Q: The target is bacterial ribosome-recycling factor: MVVDKKAILKDMRESMKKAVEHFKAEMTGIRAGRAHPALVENIKVDYYGAQTPIKQMGTISIPEPRQILISLWDKTAIKAVEKAIQASQLGVMPQVDGENIRITLPELTKERRVELSRLVKKYAEEARVAIRNIRRDVLDELKKQEKDSEISEDELRRLQDEIQEITNEYIEMVNKALEEKEKEILEG

The starting design is a 63-residue minibinder: DNYIARALERLAKEGPYGREFARALDEFMRQNGLKSPDDFEPETFAKFIRWLNKNELPYLLQQ

Co-folded model of the target and the binder:
Amino acid sequence: MVVDKKAILKDMRESMKKAVEHFKAEMTGIRAGRAHPALVENIKVDYYGAQTPIKQMGTISIPEPRQILISLWDKTAIKAVEKAIQASQLGVMPQVDGENIRITLPELTKERRVELSRLVKKYAEEARVAIRNIRRDVLDELKKQEKDSEISEDELRRLQDEIQEITNEYIEMVNKALEEKEKEILEG
Amino acid sequence: DNYIARALERLAKEGPYGREFARALDEFMRQNGLKSPDDFEPETFAKFIRWLNKNELPYLLQQ
């Protein structure tokens, strides 16, 4: 079979990209205690007899990484909203600050930070192993084609260099995503 | 002071759906005999939220 160099490199890039995307998805699934409006915005409140999500009752903001601030348009609903948050799966006690409801997410314990750091490092290593395995499989195929005289020894050597450069590119993507997640864990 | 009224005015002026919100607010007020946002009481506001949901317009409350 005639070697299609462009197709092989394209397929390799797609496979390595999927490994990086899988790792990034795992990182998104690891919550480091950071605040986000999605945590509270769909909590239903009994508001004059109708189950009403918080996002329809006021403004939700994130003034600090672990803090959610809810500013209700109708402040007579503060106790109802507070009760709904307390009853939710969020597991926190909201603080009423005049006209606002303030939620502070707990800081990660030192033990939890160590556990998450170890987990994200494990996932990063698995992604790098997957990327290196993809490189190896492509190189093994190209070496077989050189042995079968479908490509020259010089072509194999050039492809090996190009493949290593591509591999390094995707390894660096994993390393960067890991670094960003480790900073989130440290600062969470 | 009327925090509901000021919130309605901000949504109409500064919201991503300001003109559409203003039209919906005017129609609701007309149907309910309200002359201005200052006439809103908490129960009136709850009624407005329900009216928006019934008419498939709750997205108008986004900031």

How does it sit on the target?

A: Binder helix 3 lies across the target's Tyr47, Tyr48, Ala50, Thr52 and Gln56, while helix 1 meets its Trp73, Asp74 and Lys75. The binder's Ala7, Leu11, Phe45 and Leu61 gather around that tryptophan. All structures and outcomes here are computed predictions, not laboratory measurements.

Q: In helix 3, Arg50 hydrogen-bonds to the target's Tyr48 backbone and rests against its Ala50. What does R50M do?

A: Predicted binding is greatly reduced, and the mutant has no reliable placement. This site may need a polar side chain, so arginine stays.

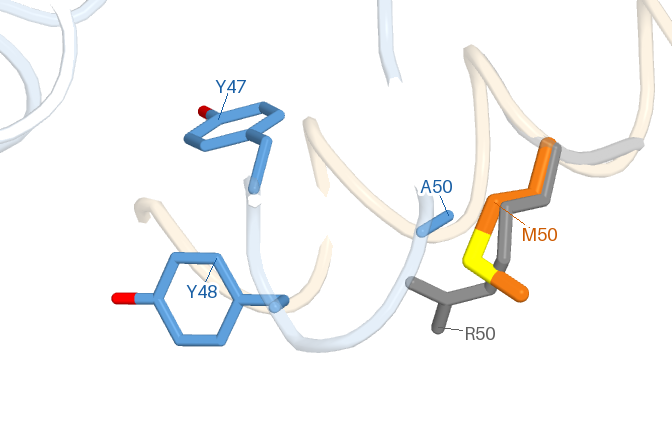
R50M overlaid on the parent's pose, with the old side chain gray, the new one orange, and target Tyr47, Tyr48 and Ala50 blue. Dashes in these pictures mark polar contacts in a single prediction; the text follows the consensus of the predictions, so the two can differ.

Q: What about R50Q, at the same arginine?

A: It comes out ahead in the prediction and becomes the parent sequence. Gln50 still touches target Ala50 but lacks the backbone hydrogen bond, suggesting that polarity matters more than that particular bond.

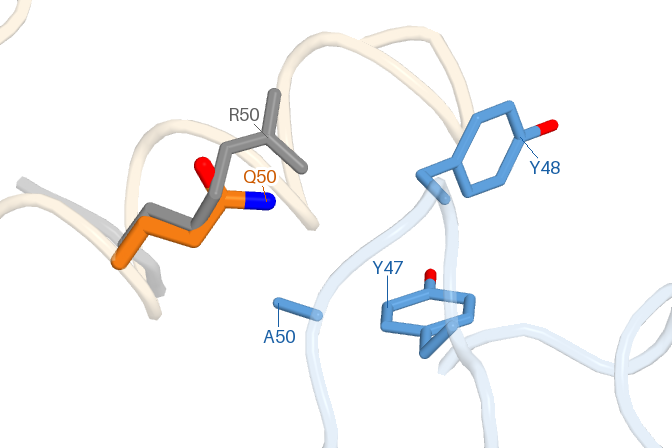
R50Q beside target Tyr47, Tyr48 and Ala50.

Q: Ala46 in helix 3 sits against target Tyr47 and Tyr48. How does A46L fare?

A: The modelled interaction gets much weaker, with no dependable binding pose. Alanine probably lets the helix approach the tyrosines more closely than leucine allows.

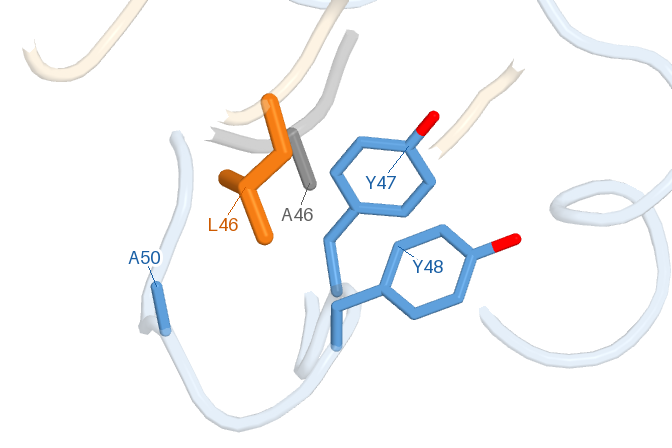
A46L with target Tyr47, Tyr48 and Ala50.

Q: Ala7 in helix 1 touches target Trp73. What happens with A7W?

A: It is expected to reduce affinity. The new ring reaches Trp73, but binder Leu11 loses its contact there, perhaps crowded out by the added bulk.

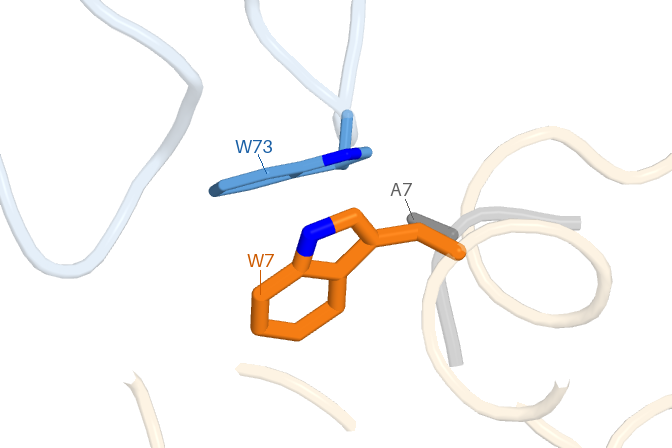
A7W next to target Trp73.

Q: And I4H, where the helix 1 isoleucine leans on target Asp74?

A: This mutant falls far behind in the prediction. Its placement is uncertain, so contacts cannot explain why, though a flat, polar ring may fit poorly in isoleucine's place.

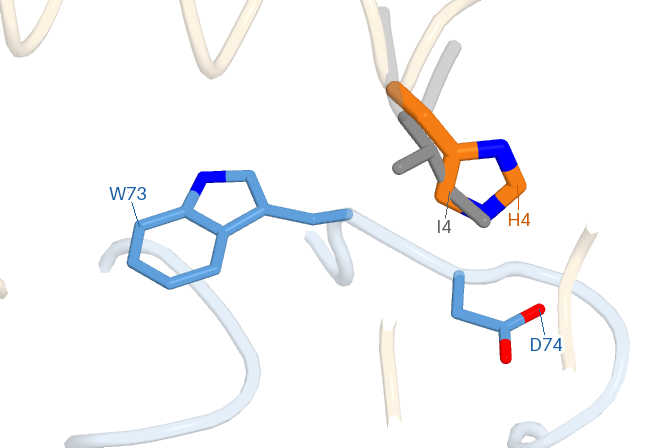
I4H near target Trp73 and Asp74.

Q: Leu61 in helix 4 spans target Gln56 and Trp73. What does L61V do?

A: It is predicted to impair binding. Valine keeps both partners, while binder Gln62 gains a contact with target Lys55 and binder Tyr3 stops packing against target Glu99. The shorter side chain may shift how the binder sits.

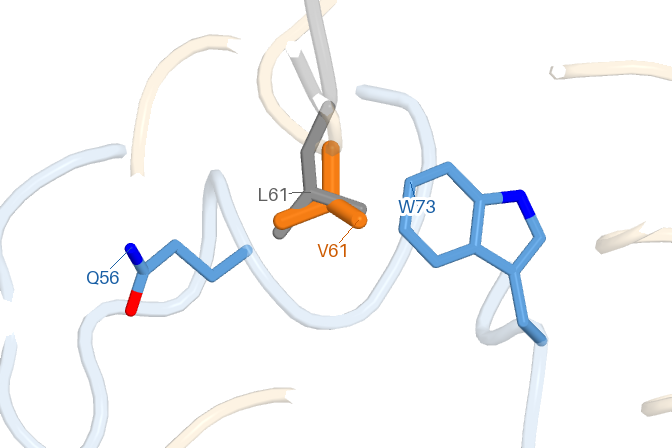
L61V with target Gln56 and Trp73.

Q: In the parent sequence, Tyr3 of helix 1 touches target Lys75 and Glu99, hydrogen-bonding to the latter. What about Y3S?

A: Predicted binding is improved, and Y3S is carried forward with R50Q. Ser3 gives up Glu99, keeps Lys75 and hydrogen-bonds to the target's Trp73 backbone. Its small size plausibly lets helix 1 settle against that loop.

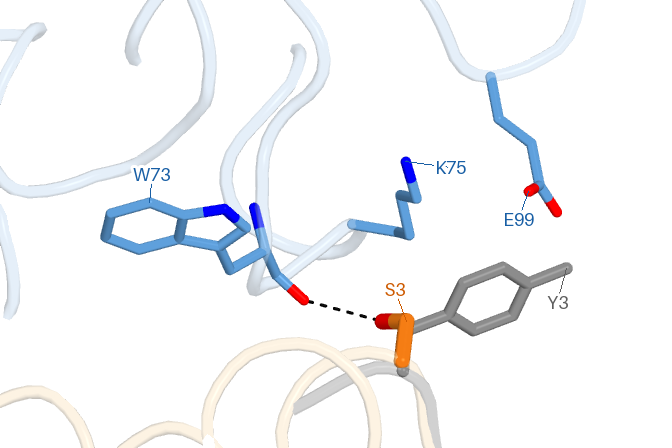
Y3S among target Trp73, Lys75 and Glu99.

Q: Glu43 in helix 3 contacts target Tyr48, and binder Leu61 contacts target Gln56 and Trp73. How does E43K+L61V compare?

A: It is expected to reduce affinity sharply. Lys43 retains Tyr48, but Val61 reaches only Gln56. The binder's Pro58 gains a backbone hydrogen bond to Gln56, while its Gln63 loses one to target Thr59. L61V was already unfavorable in an earlier parent, so the charge reversal's share is unclear.

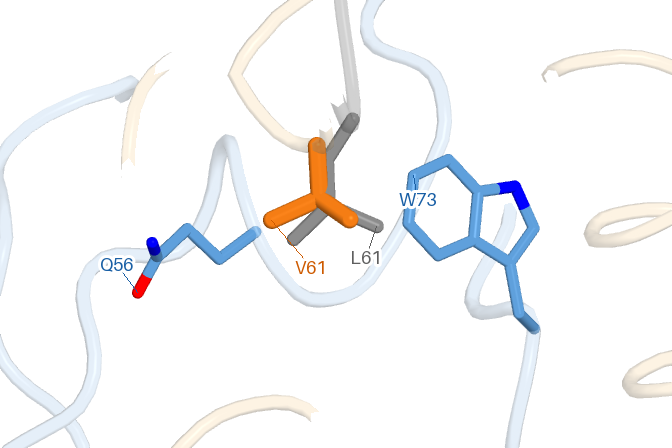
The L61V replacement beside target Gln56 and Trp73.

Q: Back at binder Ala7, against target Trp73, what does A7Y give?

A: A much weaker modelled interaction. Tyr7 and binder Ile4 touch Trp73, but binder Leu11 no longer does, and the parent's backbone hydrogen bond between Ile4 and Trp73 disappears. Binder Ser3 also leaves target Lys75. The ring seems to push helix 1 out of position.

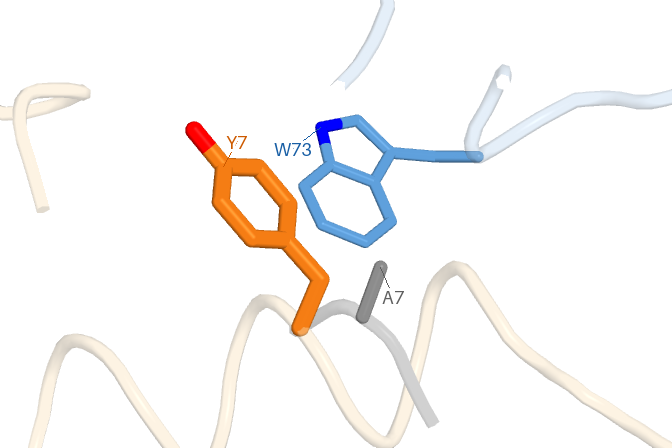
A7Y beside target Trp73.

Q: What if binder Leu61, lying on target Gln56 and Trp73, turns aromatic with L61F?

A: Predicted binding drops steeply, and no trustworthy pose emerges. A rigid ring may be too bulky for the space leucine fills.

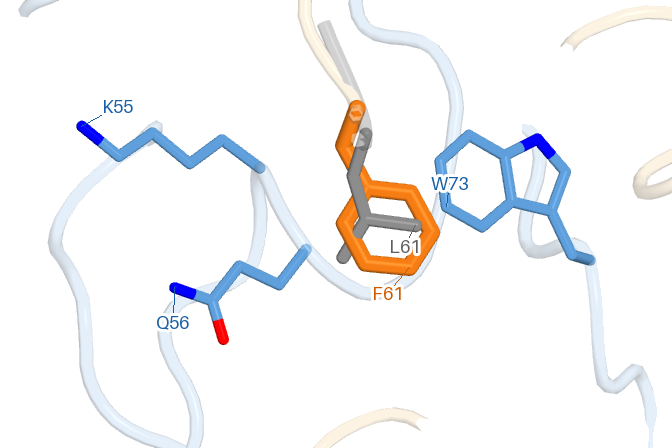
L61F overlaid on the parent's pose, with target Lys55, Gln56 and Trp73.

Q: Binder Ile4 has that backbone bond to target Trp73 and touches target Asp74. How about I4T?

A: It is predicted to impair binding severely. Thr4 only grazes Trp73, binder Ser3 loses both its contacts, and binder Gln63 loses its bond to target Thr59, although binder Pro42 now meets target Thr76. Isoleucine's nonpolar shape may support the backbone pairing in a way neither threonine nor histidine does.

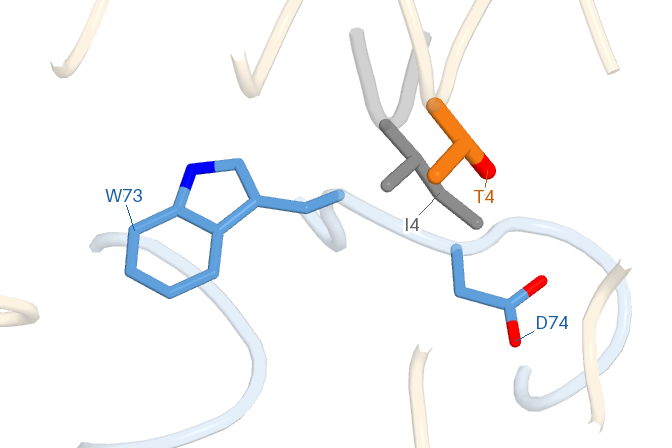
I4T with target Trp73 and Asp74.

Q: Phe45 in helix 3 lies against target Tyr47 and Trp73, sharing the latter with binder Leu61. What does F45Y+L61M do?

A: It comes out behind in the prediction. Tyr45 keeps both partners and hydrogen-bonds to the target's Gln56 backbone, while Met61 touches only Gln56. Binder Arg10 gains a bond to target Thr59, but binder Ser3 and Ile4 trade their Trp73 hydrogen bonds for simple packing, and Ser3 leaves target Lys75. The new bonds apparently don't repay the losses, though neither replacement can be blamed alone.

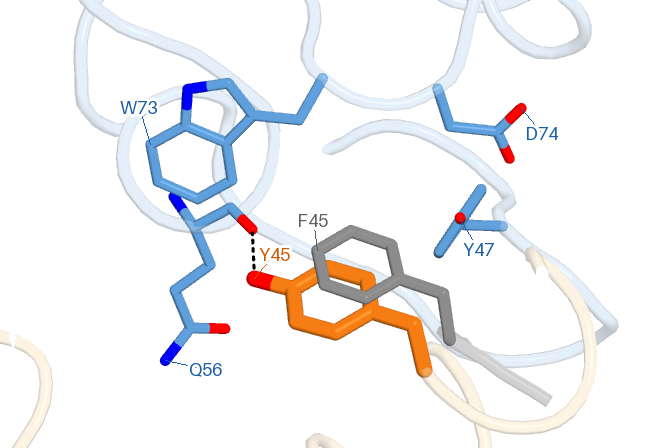
F45Y among target Tyr47, Gln56, Trp73 and Asp74.

Q: Arg10 in helix 1 only brushes target Trp73, as Pro58 in helix 4 does target Gln56. And R10M+P58A?

A: The pair is expected to enhance affinity, and both join the parent sequence. Met10 and Ala58 touch those residues just as lightly, so contacts don't explain the gain. Alanine may steady its helix, or methionine may suit the nonpolar surroundings.

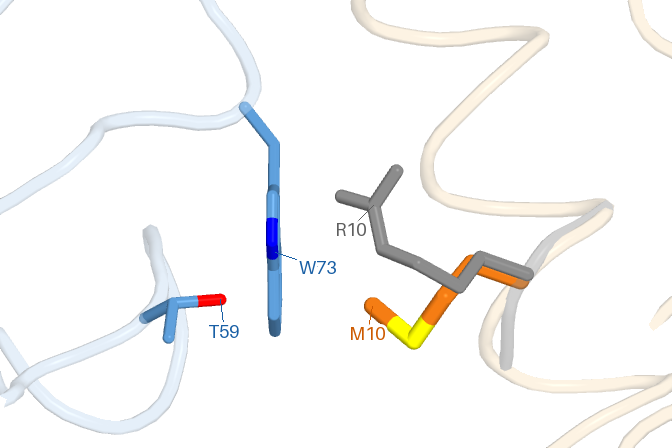
R10M near target Thr59 and Trp73.

Q: Asn53 in helix 3 hydrogen-bonds to target Gln56. What follows from N53S?

A: The modelled interaction gets weaker. Ser53 hardly reaches Gln56, probably being too short to keep the bond.

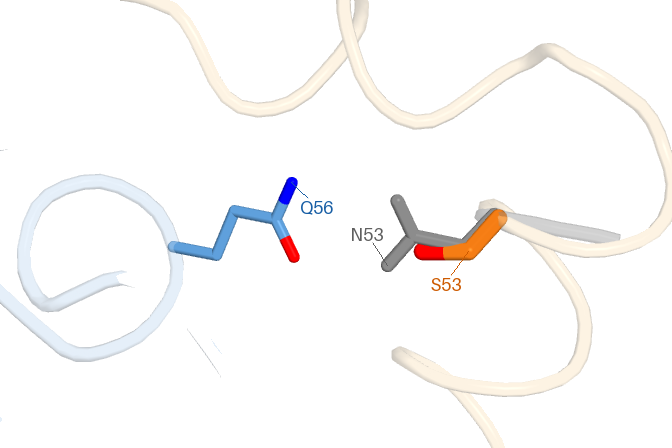
N53S beside target Gln56.

Q: Binder Glu43 meets target Tyr48, and binder Phe45 meets target Tyr47 and Trp73. How does E43D+F45Y fare?

A: Predicted binding is greatly reduced. Asp43 has no lasting target contact, while Tyr45 adds packing and a backbone hydrogen bond at target Gln56. Binder Ser3 and Ile4 again lose their bonds to Trp73, and Ile4 packs there while binder Leu11 lets go. Both mutants containing F45Y lose those bonds, hinting that the hydroxyl displaces helix 1, but the shorter aspartate could contribute too.

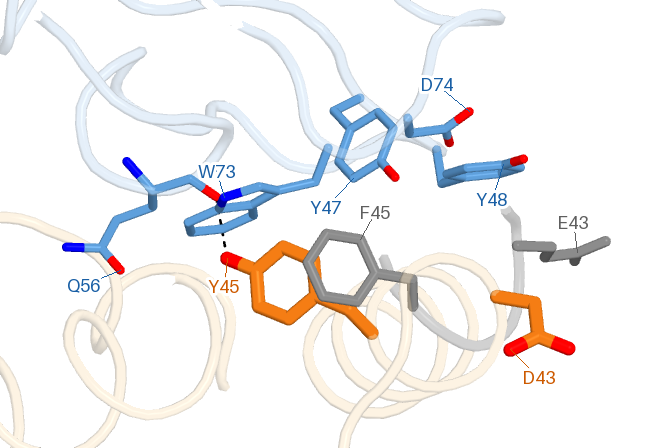
E43D+F45Y with target Tyr47, Tyr48, Gln56, Trp73 and Asp74.

Q: What about A7L, an aliphatic replacement where binder Ala7 meets target Trp73?

A: It comes out far behind in the prediction. Leu7 touches Trp73, but binder Ser3 and Ile4 lose their hydrogen bonds to it, and Ile4 leaves target Asp74. All three larger residues tried here seem to crowd helix 1, although size alone doesn't rank them, since tryptophan costs least.

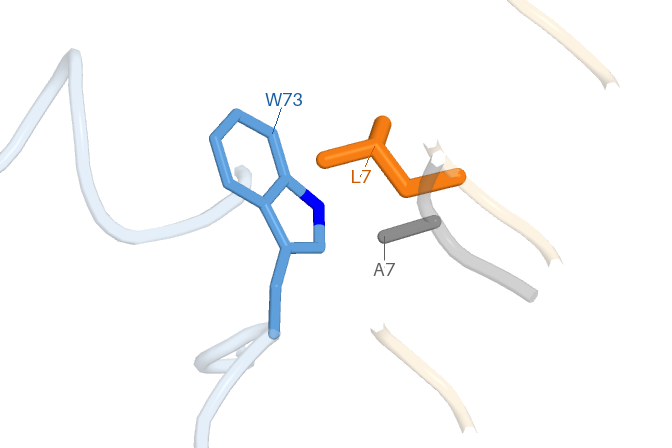
A7L against target Trp73.

Q: Which design is best overall?

A: Y3S+R10M+R50Q+P58A, which has a confidently modelled interface and is predicted to bind far better than the start: DNSIARALEMLAKEGPYGREFARALDEFMRQNGLKSPDDFEPETFAKFIQWLNKNELAYLLQQ

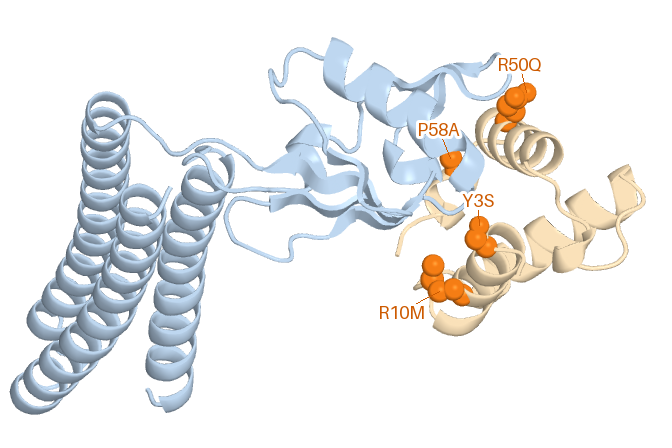
The final complex, with the target pale blue, the binder pale orange and the side chains that differ from the start as orange spheres.

Q: What does this target want from a binder?

A: The predictions favor a close nonpolar fit around its aromatic residues. The binder's Ala7, Leu11, Phe45 and Leu61 surround target Trp73, and its Pro42, Glu43, Phe45, Ala46 and Ile49 cover target Tyr47 and Tyr48. Among the residues tried, alanine does best at binder positions 7 and 46, isoleucine at 4 and leucine at 61.

Around that core, they favor polar groups with the appropriate reach. Binder Ser3 and the Ile4 backbone bond to the target's Trp73 backbone, binder Asn53 to target Gln56, and binder Gln63 to target Gly58 and Thr59. Glutamine suits binder position 50, and Met10 and Ala58 are supported only as a pair.

They argue against bulk at binder positions 7 and 46, methionine at 50, polar replacements at 4, a shorter side chain at 53, and valine or phenylalanine at 61. The paired replacements involving 43 or 45 also fare poorly, and new contacts elsewhere don't appear to make up for loosening helix 1 from the target's Trp73 loop.